# Designing a minibinder against a Staphylococcus hyicus sensor histidine kinase

A phenylalanine projects from a helix beside the edge of a β-sheet in this sensor histidine kinase from Staphylococcus hyicus. A 79-residue minibinder pairs its third strand with that edge and lays its second helix alongside. All structures and binding effects described here are computed predictions, however plausible, and none has been measured.

Target sequence: MNALDYELELESYVINDFVQEQFMSYFNQFHEKGMVVTFHMPTSYRAFIHHESMIRVLDNVTQNSLRYGNNIVNVSIQELQDDLIVCIQNDTMLDLRTEQLSHLFERSYTLDESRTQQQTGVGLYIVKTLMLRQQGDASIQFNQPMFEMRLTLKRDTACVT

Starting binder: MELVKSIRIELFQDKDDDNLYLMLEIDDSNYAVVRIDDVEEFDYIAEEIEEFVASGETTIEEVIEKLVEVYKEYRELLK

Folding the sequences together gives this model.
Amino acid sequence: MNALDYELELESYVINDFVQEQFMSYFNQFHEKGMVVTFHMPTSYRAFIHHESMIRVLDNVTQNSLRYGNNIVNVSIQELQDDLIVCIQNDTMLDLRTEQLSHLFERSYTLDESRTQQQTGVGLYIVKTLMLRQQGDASIQFNQPMFEMRLTLKRDTACVT
Amino acid sequence: MELVKSIRIELFQDKDDDNLYLMLEIDDSNYAVVRIDDVEEFDYIAEEIEEFVASGETTIEEVIEKLVEVYKEYRELLK
């Protein structure tokens, strides 16, 4: 067992640009679905991330928003003490019950009953796993019709230390 | 919800893929982006949003909802 190889090397990034660039790369697909993307990132935020892992995280979150979203994706960043929370929220026609929310991060769980797209559920397990390996977290809130992914990251306050 | 004080609507083109985009900036704190097909779509959306905001007191959510509505309506008209 190589437990020491599981810790990811984290580096500081301006998370605003990183998140925006990731969503912009999907704009052909948002266009095909007729979805609007909004950003609320009023200041510049820096966070400690593992770059390759965050690309995978955001790819999976964005793909789920495209698959289950209907009209809009809202992207925002909030400060909470020593953490930053990246919130990615989309509307959905899905009716998610509390019991389903508790399963969304499981390896084999899927919400998809559609036959038009083949990308499904494994991505949220990967999101949770990679966020935990970055010493962060992932959680979900659902207030009908809004599904919200919350990605918790460690703030970089380097000018203090 | 806070009432909208100002909007700015910009057209830009990504030189890497030649796509056109409409950016709607609200009060310098929120912005919405959509890919659009041409300048006629930009003009249509911009006029609808400007008229909506000028018609009375609107919230940020209402302006964004109007953008969602107009964006889908224009694309339906082209079918």
């Amino acid at each position: 067992m190589n437990a020491l190889d599981y810790e990811l090397e984290l580096e500081s990034y301006v998370i605003n640009d990183f998140v925006q660039e990731q969503f912009m790369s999907y704009f052909n697909q948002f266009h095909e679905k007729g979805m609007v993307v909004t950003f609320h990132m009023p200041t510049s935020y820096r966070a400690f991330i593992h770059h390759e892992s965050m690309i995978r995280v955001l790819d999976n979150v964005t793909q789920n928003s495209l698959r289950y979203g209907n009209n809009i994706v809202n992207v925002s960043i909030q400060e909470l003490q020593d953490d930053l929370i990246v919130c990615i929220q989309n509307d959905t026609m899905l009716d998610l019950r509390t019991e389903q929310l508790s399963h969304l991060f499981e390896r084999s769980y899927t919400l998809d009953e559609s036959r038009t797209q083949q990308q499904t559920g494994v991505g949220l397990y990967i999101v949770k796993t990679l966020m935990l390996r970055q010493q962060g977290d992932a959680s979900i809130q659902f207030n009908q019709p809004m599904f919200e992914m919350r990605l918790t990251l460690k703030r970089d306050t380097a000018c203090v230390t | 919800m806070e009432l909208v004080k100002s909007i700015r609507i910009e057209l830009f083109q990504d030189k890497d893929d030649d796509n056109l985009y409409l950016m709607l900036e609200i009060d310098d704190s929120n912005y919405a982006v959509v890919r659009i097909d041409d300048v006629e779509e930009f003009d249509y959306i911009a006029e609808e949003i400007e008229e909506f905001v000028a018609s009375g007191e609107t919230t940020i959510e209402e302006v964004i909802e109007k953008l969602v509505e107009v964006y889908k309506e224009y694309r339906e008209l082209l079918k």

Every swap is made in the binder. Each design is compared with the baseline, the best design so far, which is initially the starting binder.

## N30S and D37G

Asn30, on the pairing strand, packs against and hydrogen-bonds to the target's His40, while Asp37, in a loop, hydrogen-bonds to the target's His31. Swapping both is predicted to be strongly deleterious. No reliable binding arrangement emerges. Shortening these side chains may release both histidines, but their separate contributions are unknown.

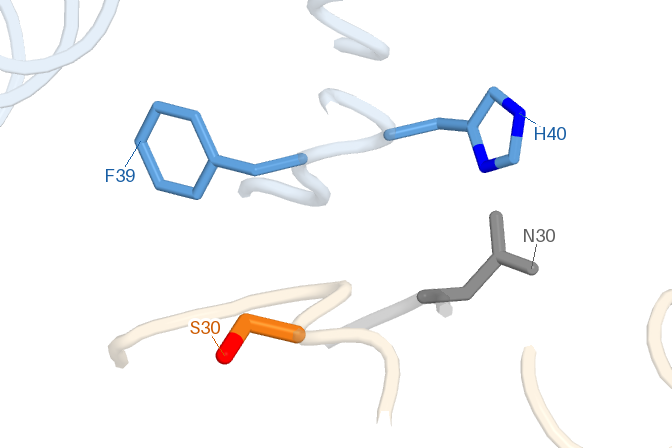
N30S laid onto the starting pose near target Phe39 and His40, with the old side chain gray, the new one orange and target residues blue. Each close-up shows one of several predicted models, with close polar atoms joined by dashes; the text follows the consensus of the predictions, so the two can differ.

## K72F

Lys72, on the second helix, rests against the target's Gly34 and Asn71 and hydrogen-bonds to the backbone of its Asn70. Phenylalanine here is predicted to be highly deleterious, and the complex cannot be modelled with confidence. A rigid ring with no hydrogen-bond donor probably suits these polar loops poorly.

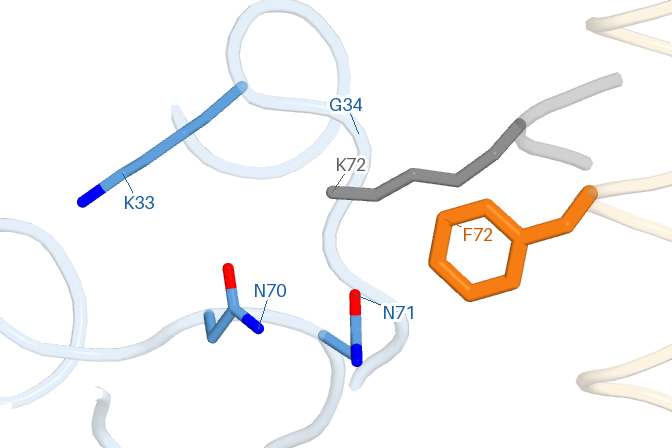
K72F beside target Lys33, Gly34, Asn70 and Asn71.

## V34I and K72D

Val34, on the pairing strand, touches the target's Val36, and Lys72 reaches the target's loops. Together, these swaps are predicted to be strongly deleterious. Ile34 keeps its contact, but Asp72 only grazes the loops and cannot donate the backbone hydrogen bond. That makes aspartate the likelier cause, though it is not isolated.

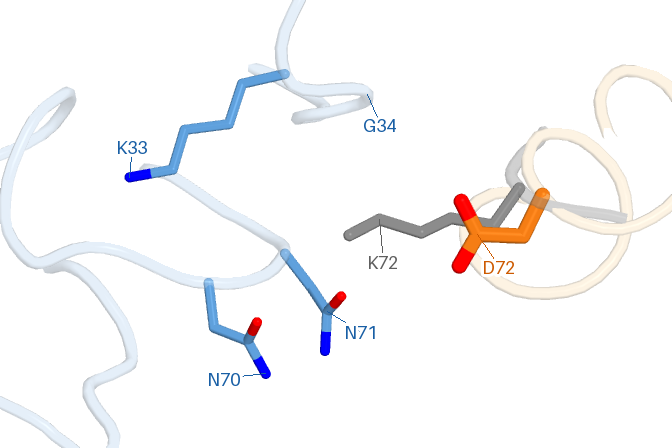
K72D beside target Lys33, Gly34, Asn70 and Asn71.

## S29G and I64Y

Ser29, in a loop, hydrogen-bonds through its backbone to the target's His40, and Ile64, on the second helix, packs against the target's Thr38. The pair is predicted to be beneficial and enters the baseline. Both contacts persist. Glycine may ease the turn, or tyrosine may cover more of the sheet, but the contacts do not settle it.

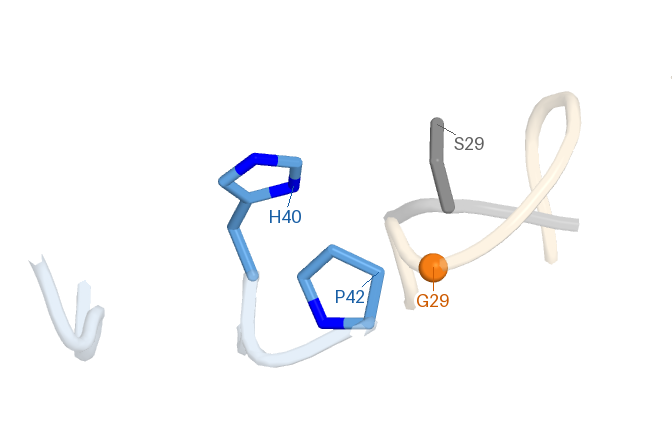
S29G near target His40 and Pro42.

## M1G and Y71A

Met1 has no lasting contact with the target, whereas Tyr71, on the second helix, lies against the target's Gly34. This combination is predicted to be severely deleterious. Ala71 falls short of the target, and neighboring Lys72 loses its backbone hydrogen bond to the target's Asn70. Glycine leaves room for a ring to lie close, so removing that ring is the probable cause.

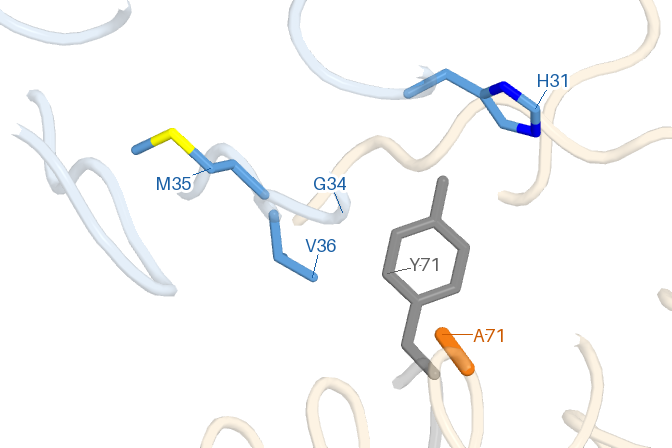
Y71A with target His31, Gly34, Met35 and Val36.

## V33Y

Val33 pairs its backbone with the target's Val37 and packs on the target's Phe27, the projecting phenylalanine. Tyrosine is predicted to be deleterious. It retains these contacts and reaches the target's Phe39, but the binder's Tyr31 loses both that residue and the target's Gln20. The larger ring seems to crowd its neighbor.

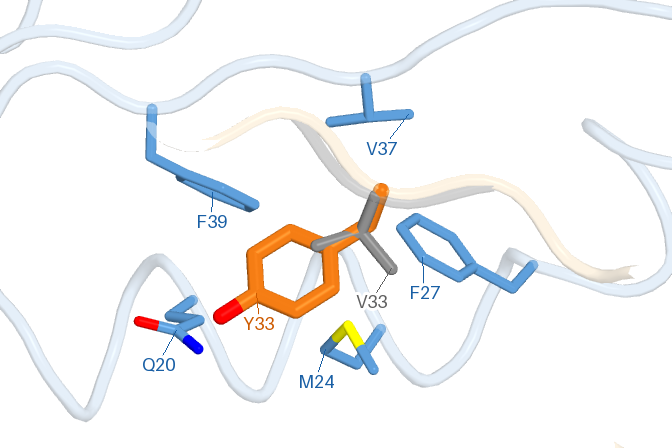
V33Y among target Gln20, Met24, Phe27, Val37 and Phe39.

## D28E

The binder's Asp28 sits in a loop without persistent target contact. Lengthening it is predicted to be neutral, so the baseline stands. Glutamate keeps the same charge and likewise finds no partner.

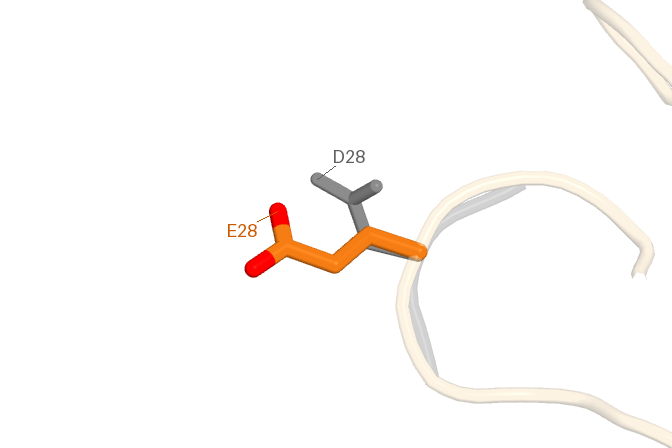
D28E, with no target residue near enough to draw.

## N30Y and L67Q

Asn30 hydrogen-bonds to the target's His40, and Leu67, on the second helix, packs against the target's Val36. The prediction for this design is strongly deleterious. Both new residues still touch their partners, but the hydrogen bonds from binder positions 29 and 30 to His40 disappear. Glutamine also puts a polar amide against a hydrophobic valine, which may be costly. This design alone cannot separate the effects.

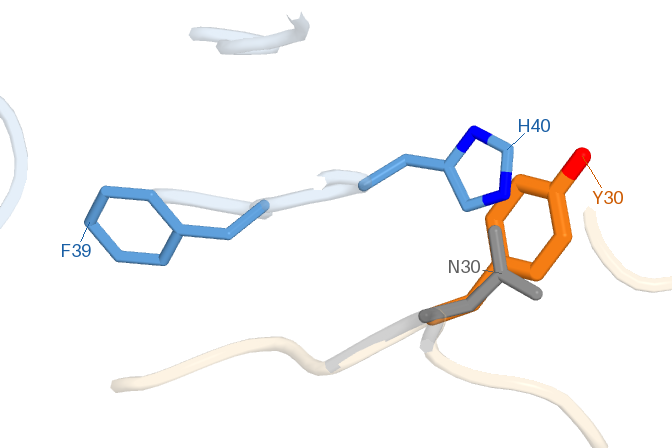
N30Y beside target Phe39 and His40.

## L67M

This swap changes only Leu67, which covers the target's Val36. Methionine is predicted to be neutral and is not kept. It preserves the contact, while the binder's Tyr71 gains packing on the target's Met35 and Val36. Either hydrophobic side chain appears adequate.

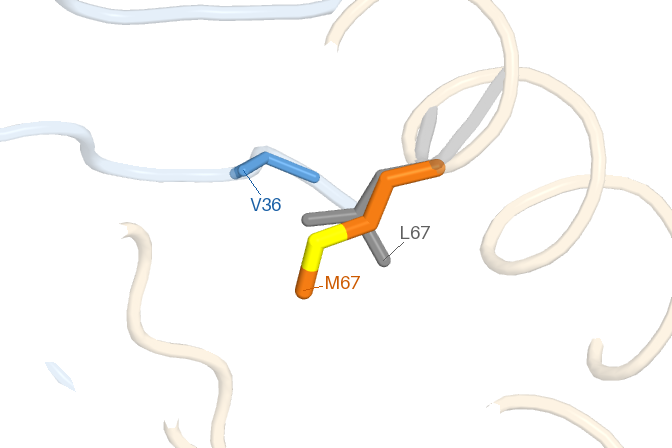
L67M against target Val36.

## A32T

Ala32, within the pairing strand, touches the target's Thr38. Though modest in size, the swap is predicted to be strongly deleterious. Threonine adds contact with the target's Val36, but the backbone hydrogen bond between binder Val33 and target Val37 is lost. Its branched side chain probably wedges the strands apart.

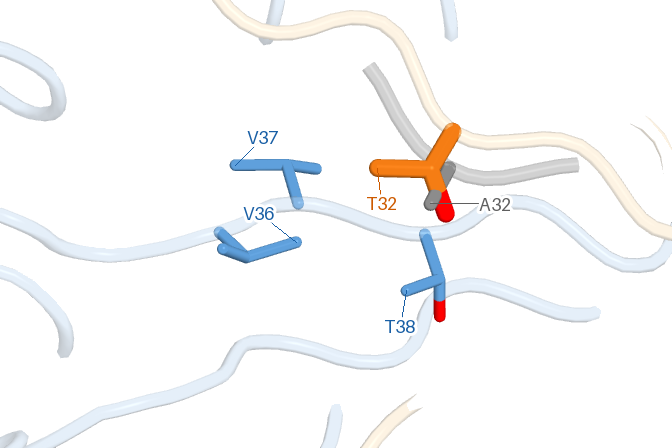
A32T facing target Val36, Val37 and Thr38.

## Y71E

Tyr71, which covers the target's Gly34, is now swapped alone. Glutamate is predicted to be highly deleterious. It merely brushes the target's His31, and Lys72 loses its hold on the target's Gly34 and Asn70. As with alanine, the ring seems to be needed both for packing and for positioning the lysine.

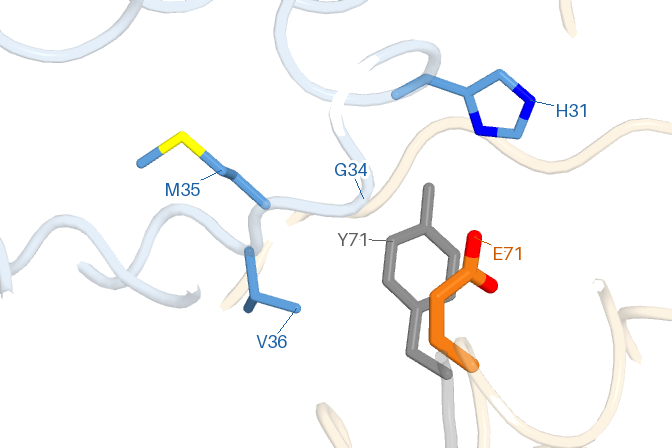
Y71E with target His31, Gly34, Met35 and Val36.

## R35F

Arg35, on the pairing strand, hydrogen-bonds to the target's Asn28 and packs on its His31. A strongly deleterious effect is predicted for phenylalanine. The ring packs against the target's Phe27 and His31, and its backbone hydrogen-bonds to the latter, but the bond to Asn28 is gone. Extra aromatic contact apparently cannot replace arginine's polar reach.

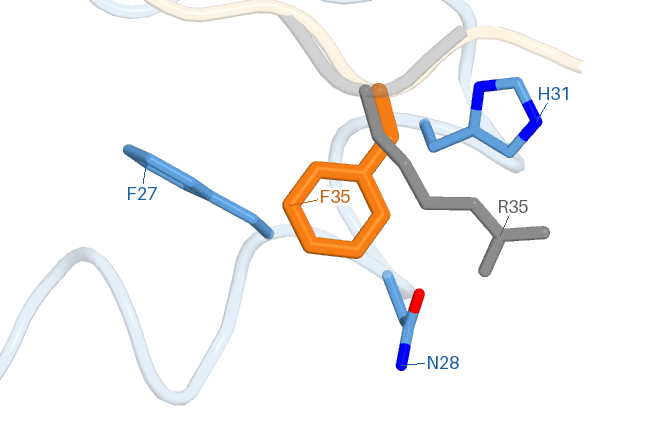
R35F beside target Phe27, Asn28 and His31.

## Y21F and Y64K

The binder's Tyr21, on its second strand, touches the target's Phe27, and Tyr64 touches the target's Thr38. Swapping both is predicted to be deleterious. Each replacement keeps its partner, so the contacts explain little. The missing hydroxyl at 21 or the charge replacing a ring at 64 could be responsible.

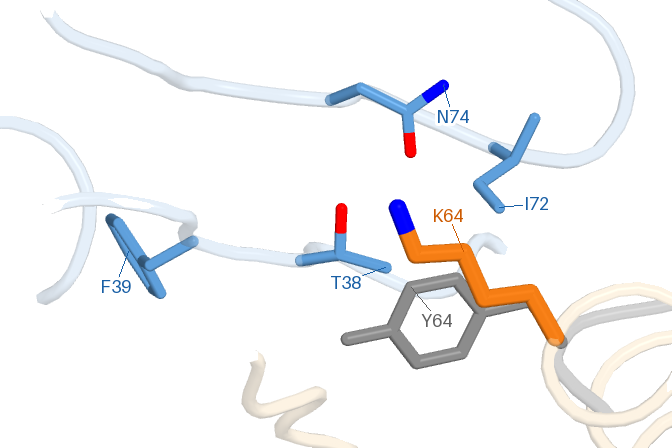
Y64K near target Thr38, Phe39, Ile72 and Asn74.

## N30Y

Asn30, which packs against and hydrogen-bonds to the target's His40, is swapped with Leu67 left intact. The change is predicted to be beneficial, and Tyr30 joins the baseline. Its ring packs on the histidine, whose backbone partner shifts from the binder's Gly29 to its Asp28. Aromatic packing plausibly outweighs the lost side-chain bond. The result also implicates L67Q in the earlier paired design.

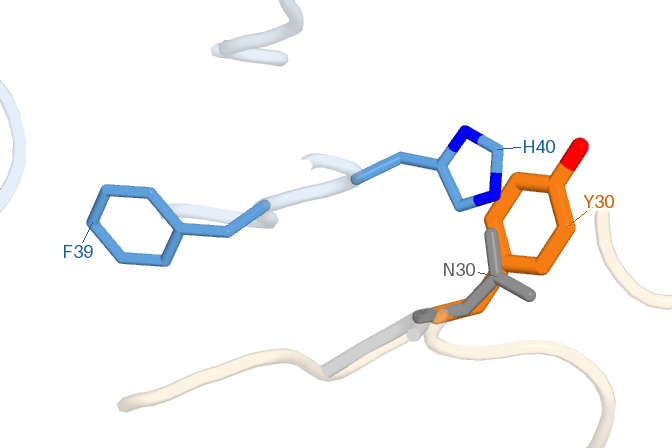
N30Y with target Phe39 and His40.

## G29Y and Y71M

Gly29 skims the target from Phe39 to Pro42, while Tyr71 now rests on the target's Gly34 and Met35. These swaps are predicted to be severely deleterious. Tyr29 reaches Pro42, and the binder's Met71 touches the target's Gly34 and Val36, but the binder's Asp28, Lys72 and Arg75 each lose hydrogen bonding. The pattern fits a need for the ring at 71, although bulk at 29 may contribute.

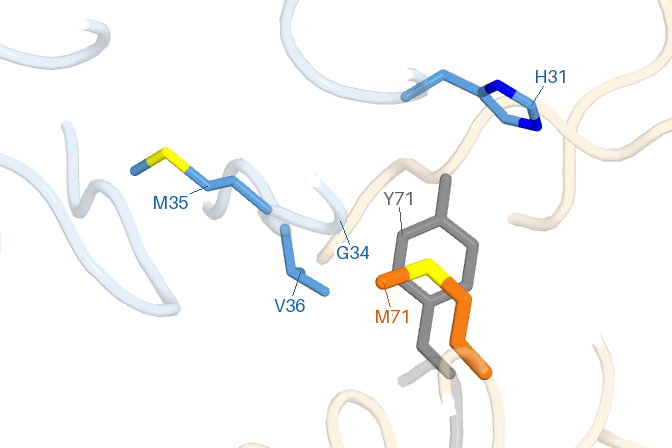
Y71M with target His31, Gly34, Met35 and Val36.

## V33I and K72R

In this baseline, Val33 packs on the target's Phe27 and Phe39, and Lys72 hydrogen-bonds to the target's Asn71 and the backbone of its Lys33 and Asn70. The pair is predicted to be neutral and is not carried forward. Ile33 keeps the packing, and Arg72 keeps those bonds while adding one to the target's Gly34 backbone. Both swaps preserve the original chemistry, though opposing effects could also cancel.

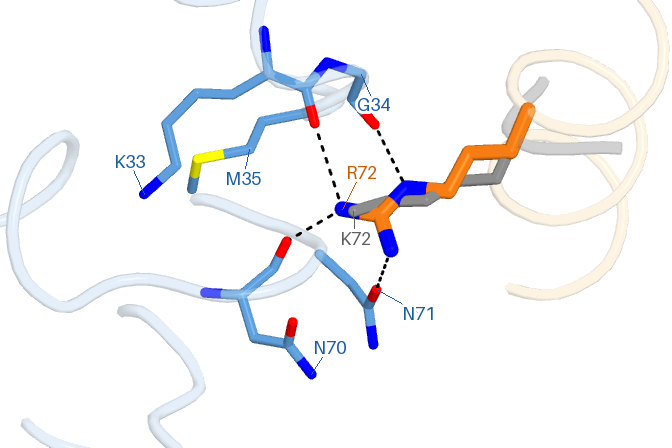
K72R among target Lys33, Gly34, Met35, Asn70 and Asn71.

## D14R and V33I

Asp14, in a loop, has no stable target contact, while Val33 sits against the two target phenylalanines. This design is predicted to be beneficial and becomes the baseline. Arg14 forms a salt bridge with the target's Glu21, and both new side chains pack on its Met24. Reversing the charge near a glutamate is a plausible source of the gain, but neither swap is tested alone.

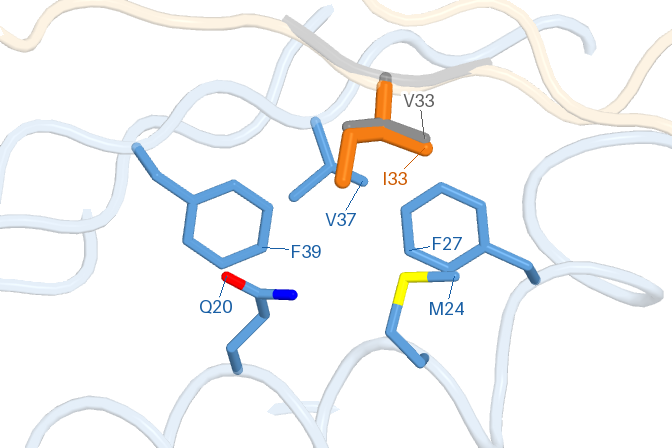
V33I among target Gln20, Met24, Phe27, Val37 and Phe39.

## The final design

The best design combines D14R, S29G, N30Y, V33I and I64Y. It is predicted to bind far better than the starting binder, with a confidently modelled interface.

Final binder: MELVKSIRIELFQRKDDDNLYLMLEIDDGYYAIVRIDDVEEFDYIAEEIEEFVASGETTIEEVYEKLVEVYKEYRELLK

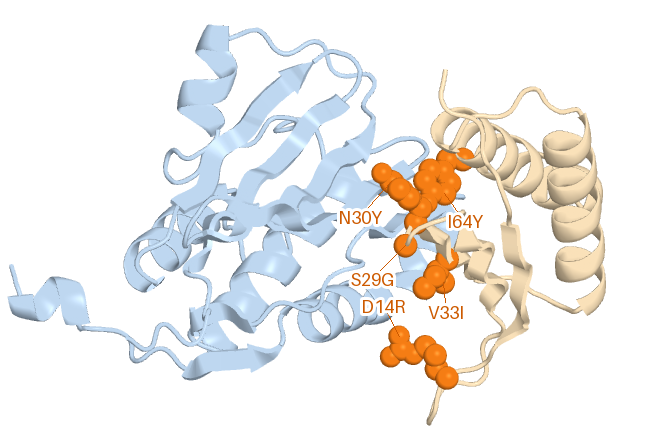
The final complex, with the target pale blue, the binder pale orange and side chains that differ from the start as orange spheres.

## What this target wants from a binder

The predictions favor a closely paired strand, with binder positions 31 and 33 bonded to the backbone of the target's Phe39 and Val37. Between them, position 32 favors small alanine. Valine or isoleucine at 33 fits beside the target's Phe27, which the binder's Tyr21 also covers. Tyrosine at 30 suits the target's His40, and arginine at 35 reaches its Asn28.

On the binder's helix, the favored arrangement has leucine or methionine at 67 over the target's Val36, tyrosine at 71 over its Gly34, and a long, positively charged donor at 72 for its loop backbone. Arg75 holds the target's His31. The binder's Arg14, Gly29 and Tyr64 are also favored, though each entered alongside another swap.

The predictions argue against crowding the strand at 32 or 33, placing a polar residue at 67, removing the ring at 71, or replacing the donors at 35 and 72 with phenylalanine. Added contacts tend not to help when they disrupt strand pairing or the surrounding hydrogen bonds.